# Substitutions in a minibinder against a sigma factor domain protein

The binder covered a largely helical surface on which tryptophans and aliphatic side chains lay among several arginines. This surface belonged to an RNA polymerase sigma factor 70 region 4 type 2 domain-containing protein from Enhygromyxa salina.

Target sequence, possibly one domain of the protein: MIWTRVYANRRGASDPLARDISQDVVVQMISRPPLDLQDTSARGYMRRIIRRMIAWADMQSLVAELTGLTNVEASQTGPLTAAERQEQLSAVWRAICELSTAERAVFPLRYGQGLTFAEIAKITDRPEKTVWVSHHRALKKMRRKLSRFFV

Starting 70-residue minibinder: MKKKVVYVIRDGNREKPIYEDDIEMIKSKDGQTAVFLKNDYTLFIASNGNAMFFSGDTPKEVKLVKEVEE

This is the structural model for those sequences.
Amino acid sequence: MIWTRVYANRRGASDPLARDISQDVVVQMISRPPLDLQDTSARGYMRRIIRRMIAWADMQSLVAELTGLTNVEASQTGPLTAAERQEQLSAVWRAICELSTAERAVFPLRYGQGLTFAEIAKITDRPEKTVWVSHHRALKKMRRKLSRFFV
Amino acid sequence: MKKKVVYVIRDGNREKPIYEDDIEMIKSKDGQTAVFLKNDYTLFIASNGNAMFFSGDTPKEVKLVKEVEE
């Protein structure tokens, strides 16, 4: 479905991710269509799935990015034990949960997908200044929450 | 007919079953799992067992208590 790929691109997915999502949605609709389709439009259902698959990919990228940052700093102070690595990952997950919706949307687009603030503003339908403020707030929250893992 | 429990999560002090009938889609990659549920709910499970429950765009940290074989 070409429209599903275009929709995913407009929601901030890279070309490779948008193709993967589009194919997964097609497979889902063929294999296990929604049981209550009469009450839910097929396109509406697919749009909800696409949005959630993008959110999951963004979350995976954010976790990897933040974990990568803390690993570099840990190597400068010595290797982490297995218990410390589990606490590090748990702290990253908790910090992500404390971001606002706007902050969580901006951070993966900026660092996971390499978008400019202007591009993020267009995708999120928000003023560019608001995107910058959300990014700045997200950085301050991450630095505070993960401070024991940064220099 | 019978409702099958697929996952049990703990939100604070309360356990919450996730039934097979509530699942729209499951996708796994690199040891991580996304469970897309009805009513715009999503359960994300990390490889270390940490989990987030999304109500729309709002996450809440939860614990995955068990994954039940179907």
């Amino acid at each position: 479905m070409i429209w599903t790929r275009v929709y995913a691109n407009r929601r901030g997915a890279s070309d490779p991710l948008a193709r993967d999502i589009s194919q997964d949605v097609v497979v889902q609709m063929i294999s296990r269509p929604p049981l209550d389709l009469q009450d839910t439009s097929a396109r509406g259902y697919m749009r909800r799935i696409i949005r959630r698959m993008i959110a999951w990919a963004d979350m995976q990228s954010l976790v990897a990015e933040l974990t990568g940052l803390t690993n570099v700093e840990a190597s400068q102070t010595g290797p982490l034990t297995a218990a410390e690595r589990q606490e590090q990952l748990s702290a990253v997950w908790r910090a992500i949960c404390e971001l606002s919706t706007a902050e969580r949307a901006v951070f993966p687009l900026r660092y996971g997908q390499g978008l400019t603030f202007a591009e993020i503003a267009k995708i999120t339908d928000r003023p560019e200044k608001t995107v910058w403020v959300s990014h700045h707030r997200a950085l301050k929250k991450m630095r505070r929450k993960l401070s024991r893992f940064f220099v | 007919m019978k409702k099958k429990v697929v996952y049990v999560i703990r939100d604070g002090n309360r356990e919450k079953p996730i039934y097979e009938d509530d699942i729209e889609m499951i996708k796994s990659k690199d040891g991580q799992t996304a469970v897309f549920l009805k009513n715009d709910y999503t359960l994300f499970i990390a490889s270390n067992g940490n989990a987030m429950f999304f109500s729309g765009d709002t996450p809440k940290e939860v614990k995955l208590v068990k994954e039940v074989e179907e």

No binder was made or assayed, and all structures and binding effects are predictions. The binder met the target mainly through its β-strands. Each mutant was built from and compared with the baseline, the best design up to that point. Substitutions always refer to the binder.

## 1. L37Q+A51Y

L37, in strand 4, made a backbone hydrogen bond to target R52, while A51, in strand 6, only grazed target W93. In the L37Q+A51Y variant, predicted recognition of the target was poorer than in the starting design. No reliable binding arrangement emerged. Tyrosine may have been too bulky beside W93, but neither substitution was examined alone.

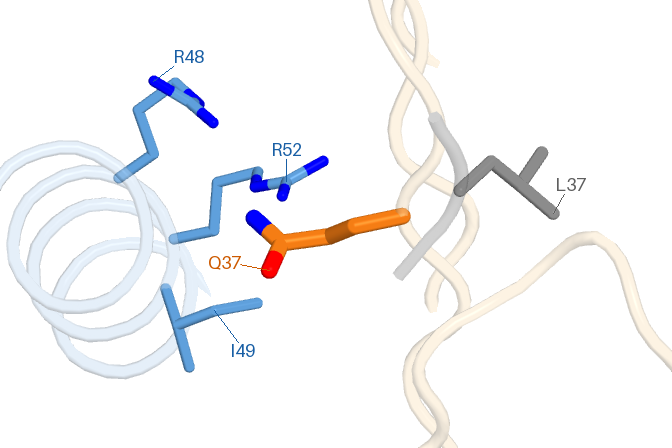
L37Q overlaid on the starting pose near target R48, I49 and R52, with the old side chain gray, the new one orange and target residues blue. The close-ups each come from a single predicted structure, whose polar contacts are dashed; the text follows the consensus of the predictions, so the two can differ.

## 2. I23K

Loop residue I23 lay at the edge of the interface, in faint contact with target R32. The I23K mutant was expected to bind less avidly than the baseline, and its position on the target became uncertain. Placing a positive charge near an arginine may have caused repulsion.

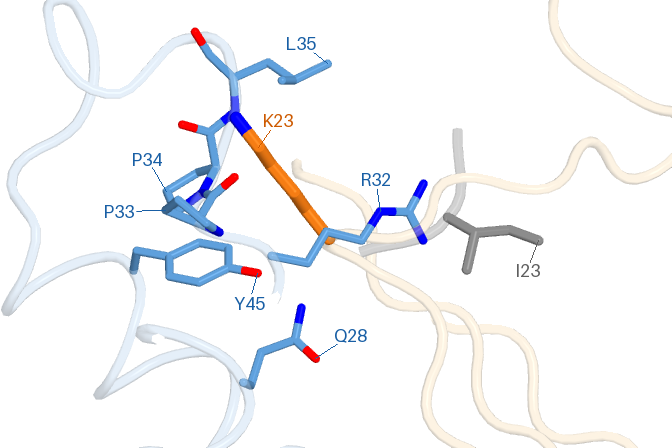
I23K overlaid on the baseline pose near target Q28, R32, L35 and Y45.

## 3. L37E+E61Q

L37 bonded to target R52 through its backbone, and E61, in strand 7, formed a salt bridge with target R94. As a result of L37E+E61Q, predicted affinity decreased. The complex could not be modelled with confidence. Neutral glutamine cannot form a salt bridge, which offered one explanation, although the loss of leucine may also have mattered.

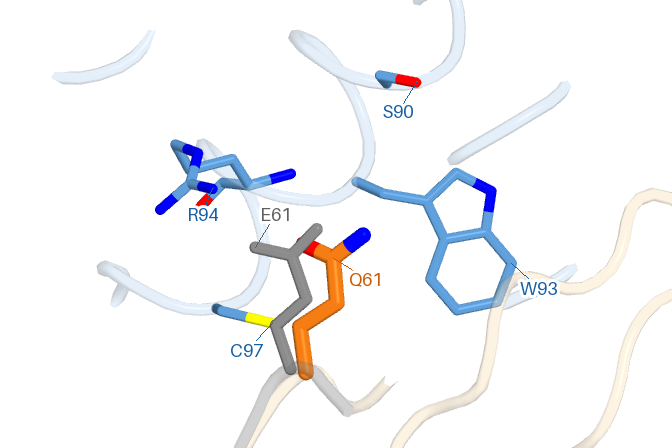
E61Q overlaid on the baseline pose near target S90, W93, R94 and C97.

## 4. N50D+M52I

Both positions lay in strand 6. N50 hydrogen-bonded to target S90, and M52 packed against target M59, W93, I96 and C97. The model suggested that N50D+M52I left affinity much higher than before, and this mutant became the baseline.

D50 kept the hydrogen bond and also packed against S90. I52 retained all the methionine's partners except M59, and binder Q32 gained contact with W93. Aspartate is a strong hydrogen-bond acceptor, and β-branched isoleucine favors strands, so either could have steadied this region. Their contributions were not separated.

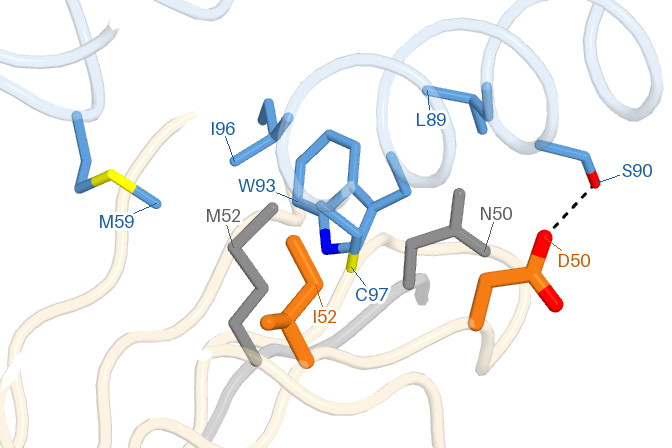
N50D+M52I with target M59, S90, W93, I96 and C97.

## 5. E24D+I52E

E24, in strand 3, formed salt bridges with target R48 and R52, while I52 rested on target W93, I96 and C97. In the E24D+I52E variant, computed recognition was far poorer than in the baseline. No dependable complex was obtained. Burying a carboxylate against nonpolar residues was probably costly, and the shorter aspartate may have reached the arginines less well.

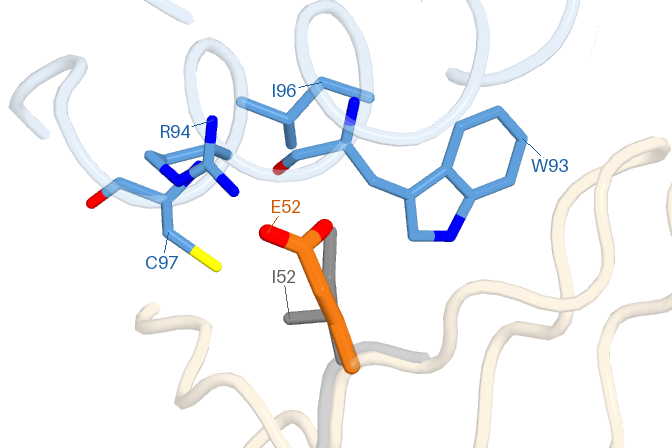
I52E overlaid on the baseline pose near target W93, R94, I96 and C97.

## 6. L37E+F44Y

L37 made its backbone bond to target R52. F44, in strand 5, packed against target M59, V63 and W93, and also had a backbone hydrogen bond with W93. The L37E+F44Y mutant was predicted to bind much less avidly than the baseline. Its placement was unresolved. The added hydroxyl may have suited these nonpolar neighbors poorly, but L37E had also appeared in an earlier unfavorable pair.

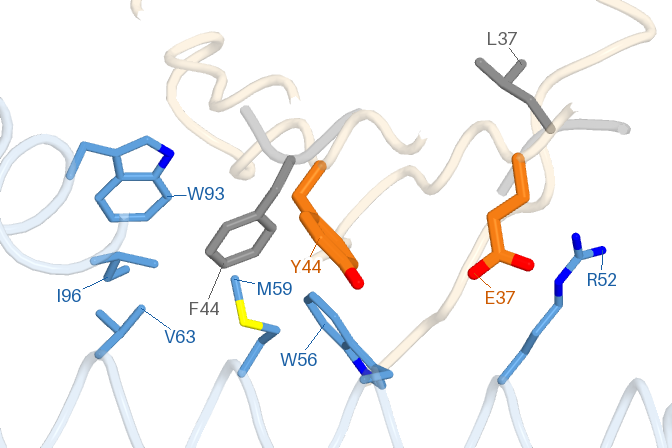
L37E+F44Y overlaid on the baseline pose near target R52, W56, M59, V63 and W93.

## 7. A46L

The methyl group of A46, in strand 5, lay against target W93. As a result of A46L, modelled affinity fell sharply. Leucine reached both S90 and W93 of the target, but the binder shifted, and its F44 lost contact with M59 and the backbone bond to W93. The space over the tryptophan was probably too shallow for the larger side chain.

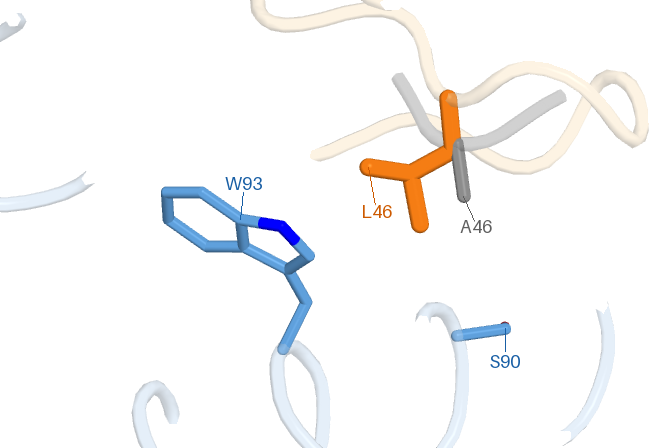
A46L with target S90 and W93.

## 8. F54Y

F54, in strand 6, packed against target M59. The model suggested that F54Y left affinity far lower than before. Tyrosine made no persistent contact with the target, and binder Q32 and F44 each lost an interaction with target W93. The only added group was a hydroxyl, which may have been hard to accommodate without a hydrogen-bonding partner.

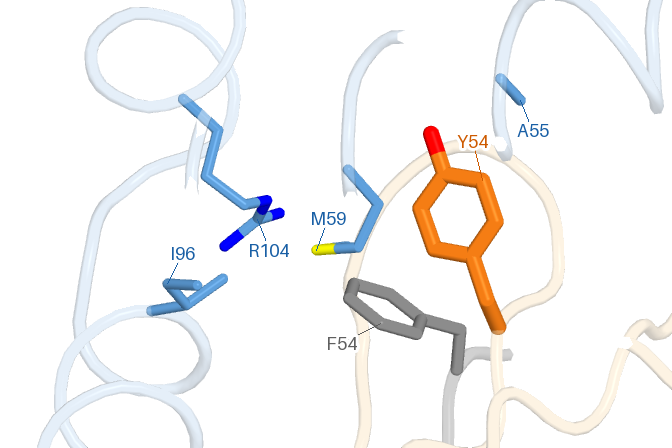
F54Y with target A55, M59, I96 and R104.

## 9. L64V

L64, in strand 7, had no lasting contact with the target. In the L64V variant, predicted recognition was about equal to that of the baseline. Valine likewise stayed clear of the target, consistent with a conservative change outside the interface. It was not carried forward.

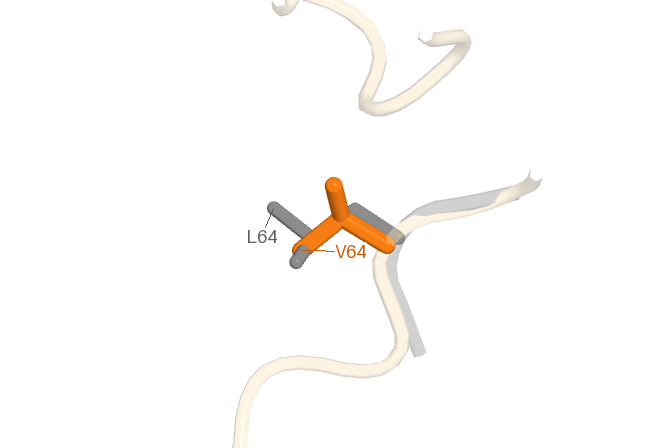
L64V, with no target residue near enough to be drawn.

## 10. E24D+I52L

E24 paired with target R48 and R52, and I52 covered target W93, I96 and C97. The E24D+I52L mutant was expected to bind far less avidly than the baseline. No trustworthy arrangement was found, even though position 52 remained hydrophobic. E24D, shared with mutant 5, was a plausible common cause, but leucine's different branching could also have spoiled the fit.

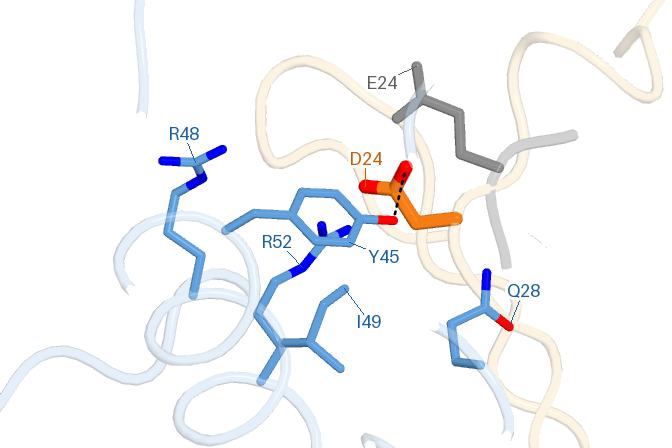
E24D with target Q28, Y45, R48, I49 and R52.

## 11. F44Q

The ring of F44 contacted target M59, V63 and W93. As a result of F44Q, computed affinity dropped steeply. Glutamine hydrogen-bonded to target W56 and still touched W93, but it left M59 and V63. The binder moved, and its A46 came away from W93. One new polar bond apparently did not compensate for the lost hydrophobic packing.

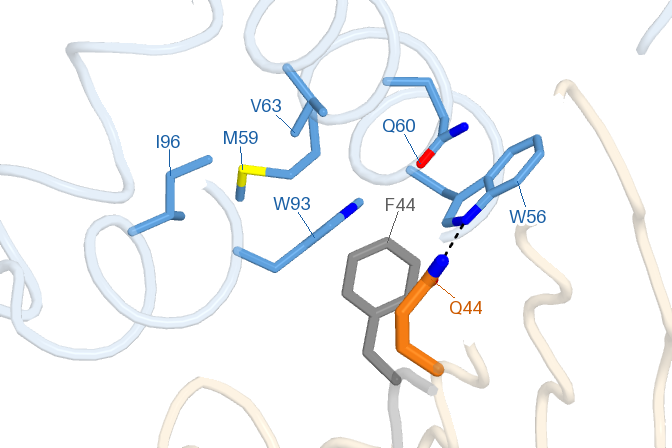
F44Q with target W56, M59, V63 and W93.

## 12. F36Y+F44Y

F36, in strand 4, lay against target R52 and W56, and F44 against target M59, V63 and W93. The model suggested that F36Y+F44Y left affinity much lower than before. Y36 hydrogen-bonded to the backbone of R52 but lost W56. Y44 packed against W56, M59 and W93, giving up V63 and the backbone bond. Partly burying two hydroxyls may have been costly, though the contacts alone did not account for so large a decline.

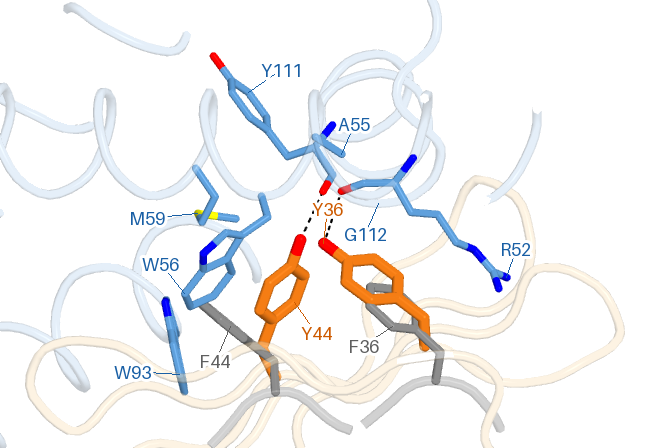
F36Y+F44Y with target R52, A55, W56, M59 and W93.

## 13. D57K

Loop residue D57 touched target T101 and made a backbone hydrogen bond to target R104. In the D57K variant, predicted recognition was greatly improved over the baseline, and the substitution was retained.

Lysine packed against target A105 as the binder settled into a shifted position. Binder I23 and E24 gained backbone hydrogen bonds to target R32 and Q28, respectively, while F44 and N48 lost theirs to target W93 and Q86. K57 formed no salt bridge, so the benefit may have come from the overall repositioning more than from its charge.

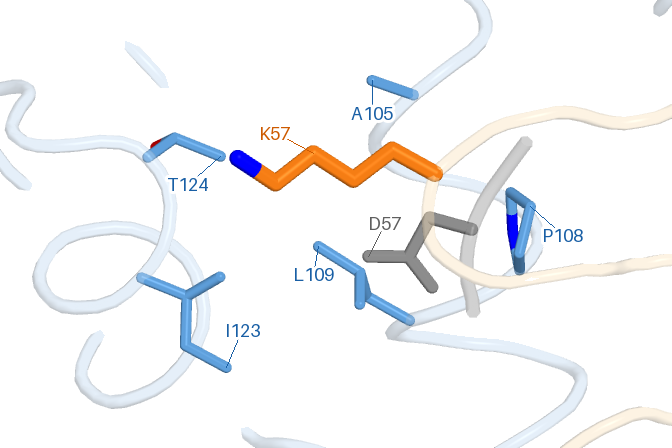
D57K, with the previous binder overlaid on the new pose, near target A105, P108, L109, I123 and T124.

## 14. E24Y+L37I

E24 now bridged target R48 and R52, packed against R48 and I49, and bonded to Q28 through the backbone. L37 kept its backbone bond to target R52. The E24Y+L37I mutant was predicted to bind much less avidly than the baseline. It could not be placed reliably. Removing the carboxylate between two arginines was a likely cause, although an effect of L37I could not be excluded.

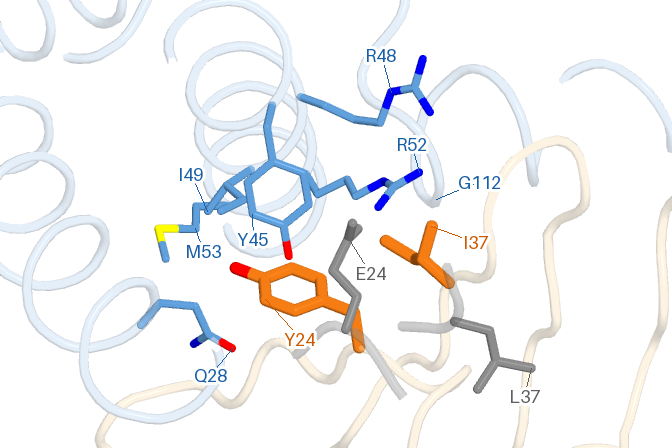
E24Y+L37I with target Q28, Y45, R48, I49 and R52.

## 15. K38R+P59A

Loop residue K38 made a backbone hydrogen bond to target R48, and P59, in strand 7, packed against target I96, R104 and P108. With K38R+P59A, predicted affinity held roughly steady, and the baseline was kept. R38 touched target L35 but approached the like charge of target R32. A59 retained only R104, while binder T42 gained a hydrogen bond to the backbone of target G112. Gains and losses may have offset each other.

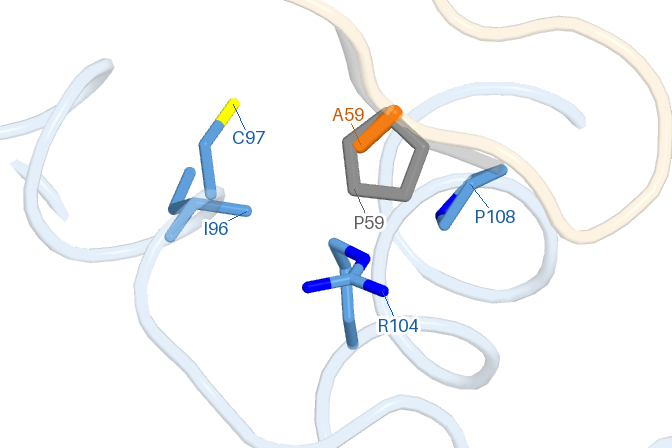
P59A with target I96, C97, R104 and P108.

## 16. K27M+S55K

K27, in strand 3, formed a salt bridge with target D24 and packed against target M53 and W56. S55, in strand 6, made no stable target contact. The model suggested that K27M+S55K left affinity about where it was, so neither substitution was adopted. M27 kept only W56, K55 remained off the target, and binder K57 gained contact with target L109. The salt bridge appeared dispensable in this combination.

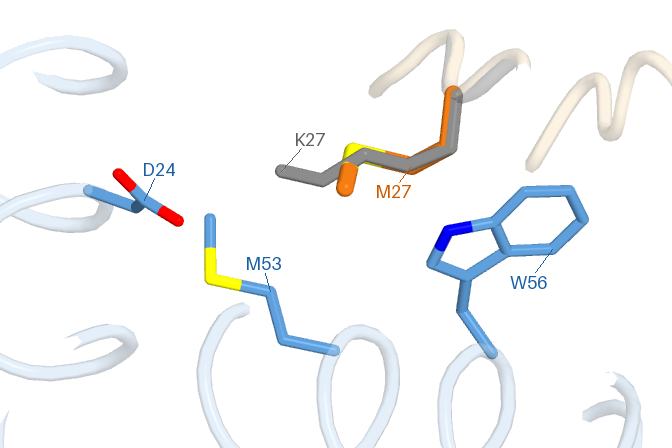
K27M with target D24, M53 and W56.

## Final design and preferences of the target

The best design carried N50D+M52I+D57K. It had a confidently modelled interface and was predicted to bind far better than the starting design.

Final sequence: MKKKVVYVIRDGNREKPIYEDDIEMIKSKDGQTAVFLKNDYTLFIASNGDAIFFSGKTPKEVKLVKEVEE

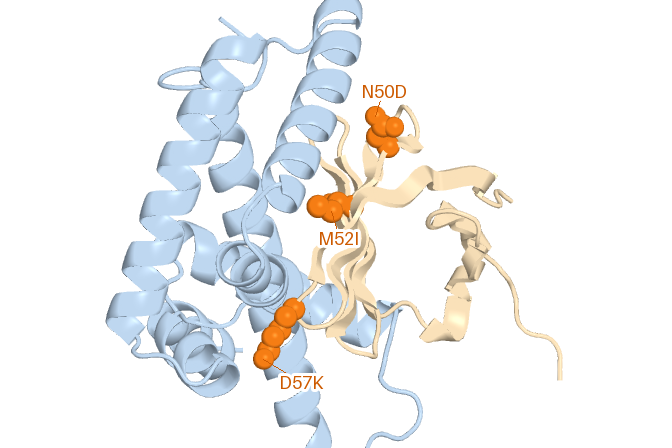
The final complex, with the target pale blue, the binder pale orange and side chains differing from the start shown as orange spheres.

The predictions favored a closely fitted nonpolar core over target W56, M59, W93 and I96. The binder supplied it with phenylalanine at 36 and 44, a small alanine at 46 and isoleucine at 52. Phenylalanine was also preferred at 54, which ended up against target F107, P108 and Y111. Around this core, the favored design placed carboxylates at 24 and 40 toward target R48 and R52, at 50 toward S90 and at 61 toward R94, with lysine at 57 beside A105.

The predictions argued against added bulk at 46, glutamine at 44, tyrosine at 54 and lysine at 23. Replacing E24, L37, I52 or E61, or introducing tyrosine at 36, 44 or 51, was also disfavored, but only in paired substitutions. The changes made at 27, 38, 55, 59 and 64 were tolerated without a clear predicted gain.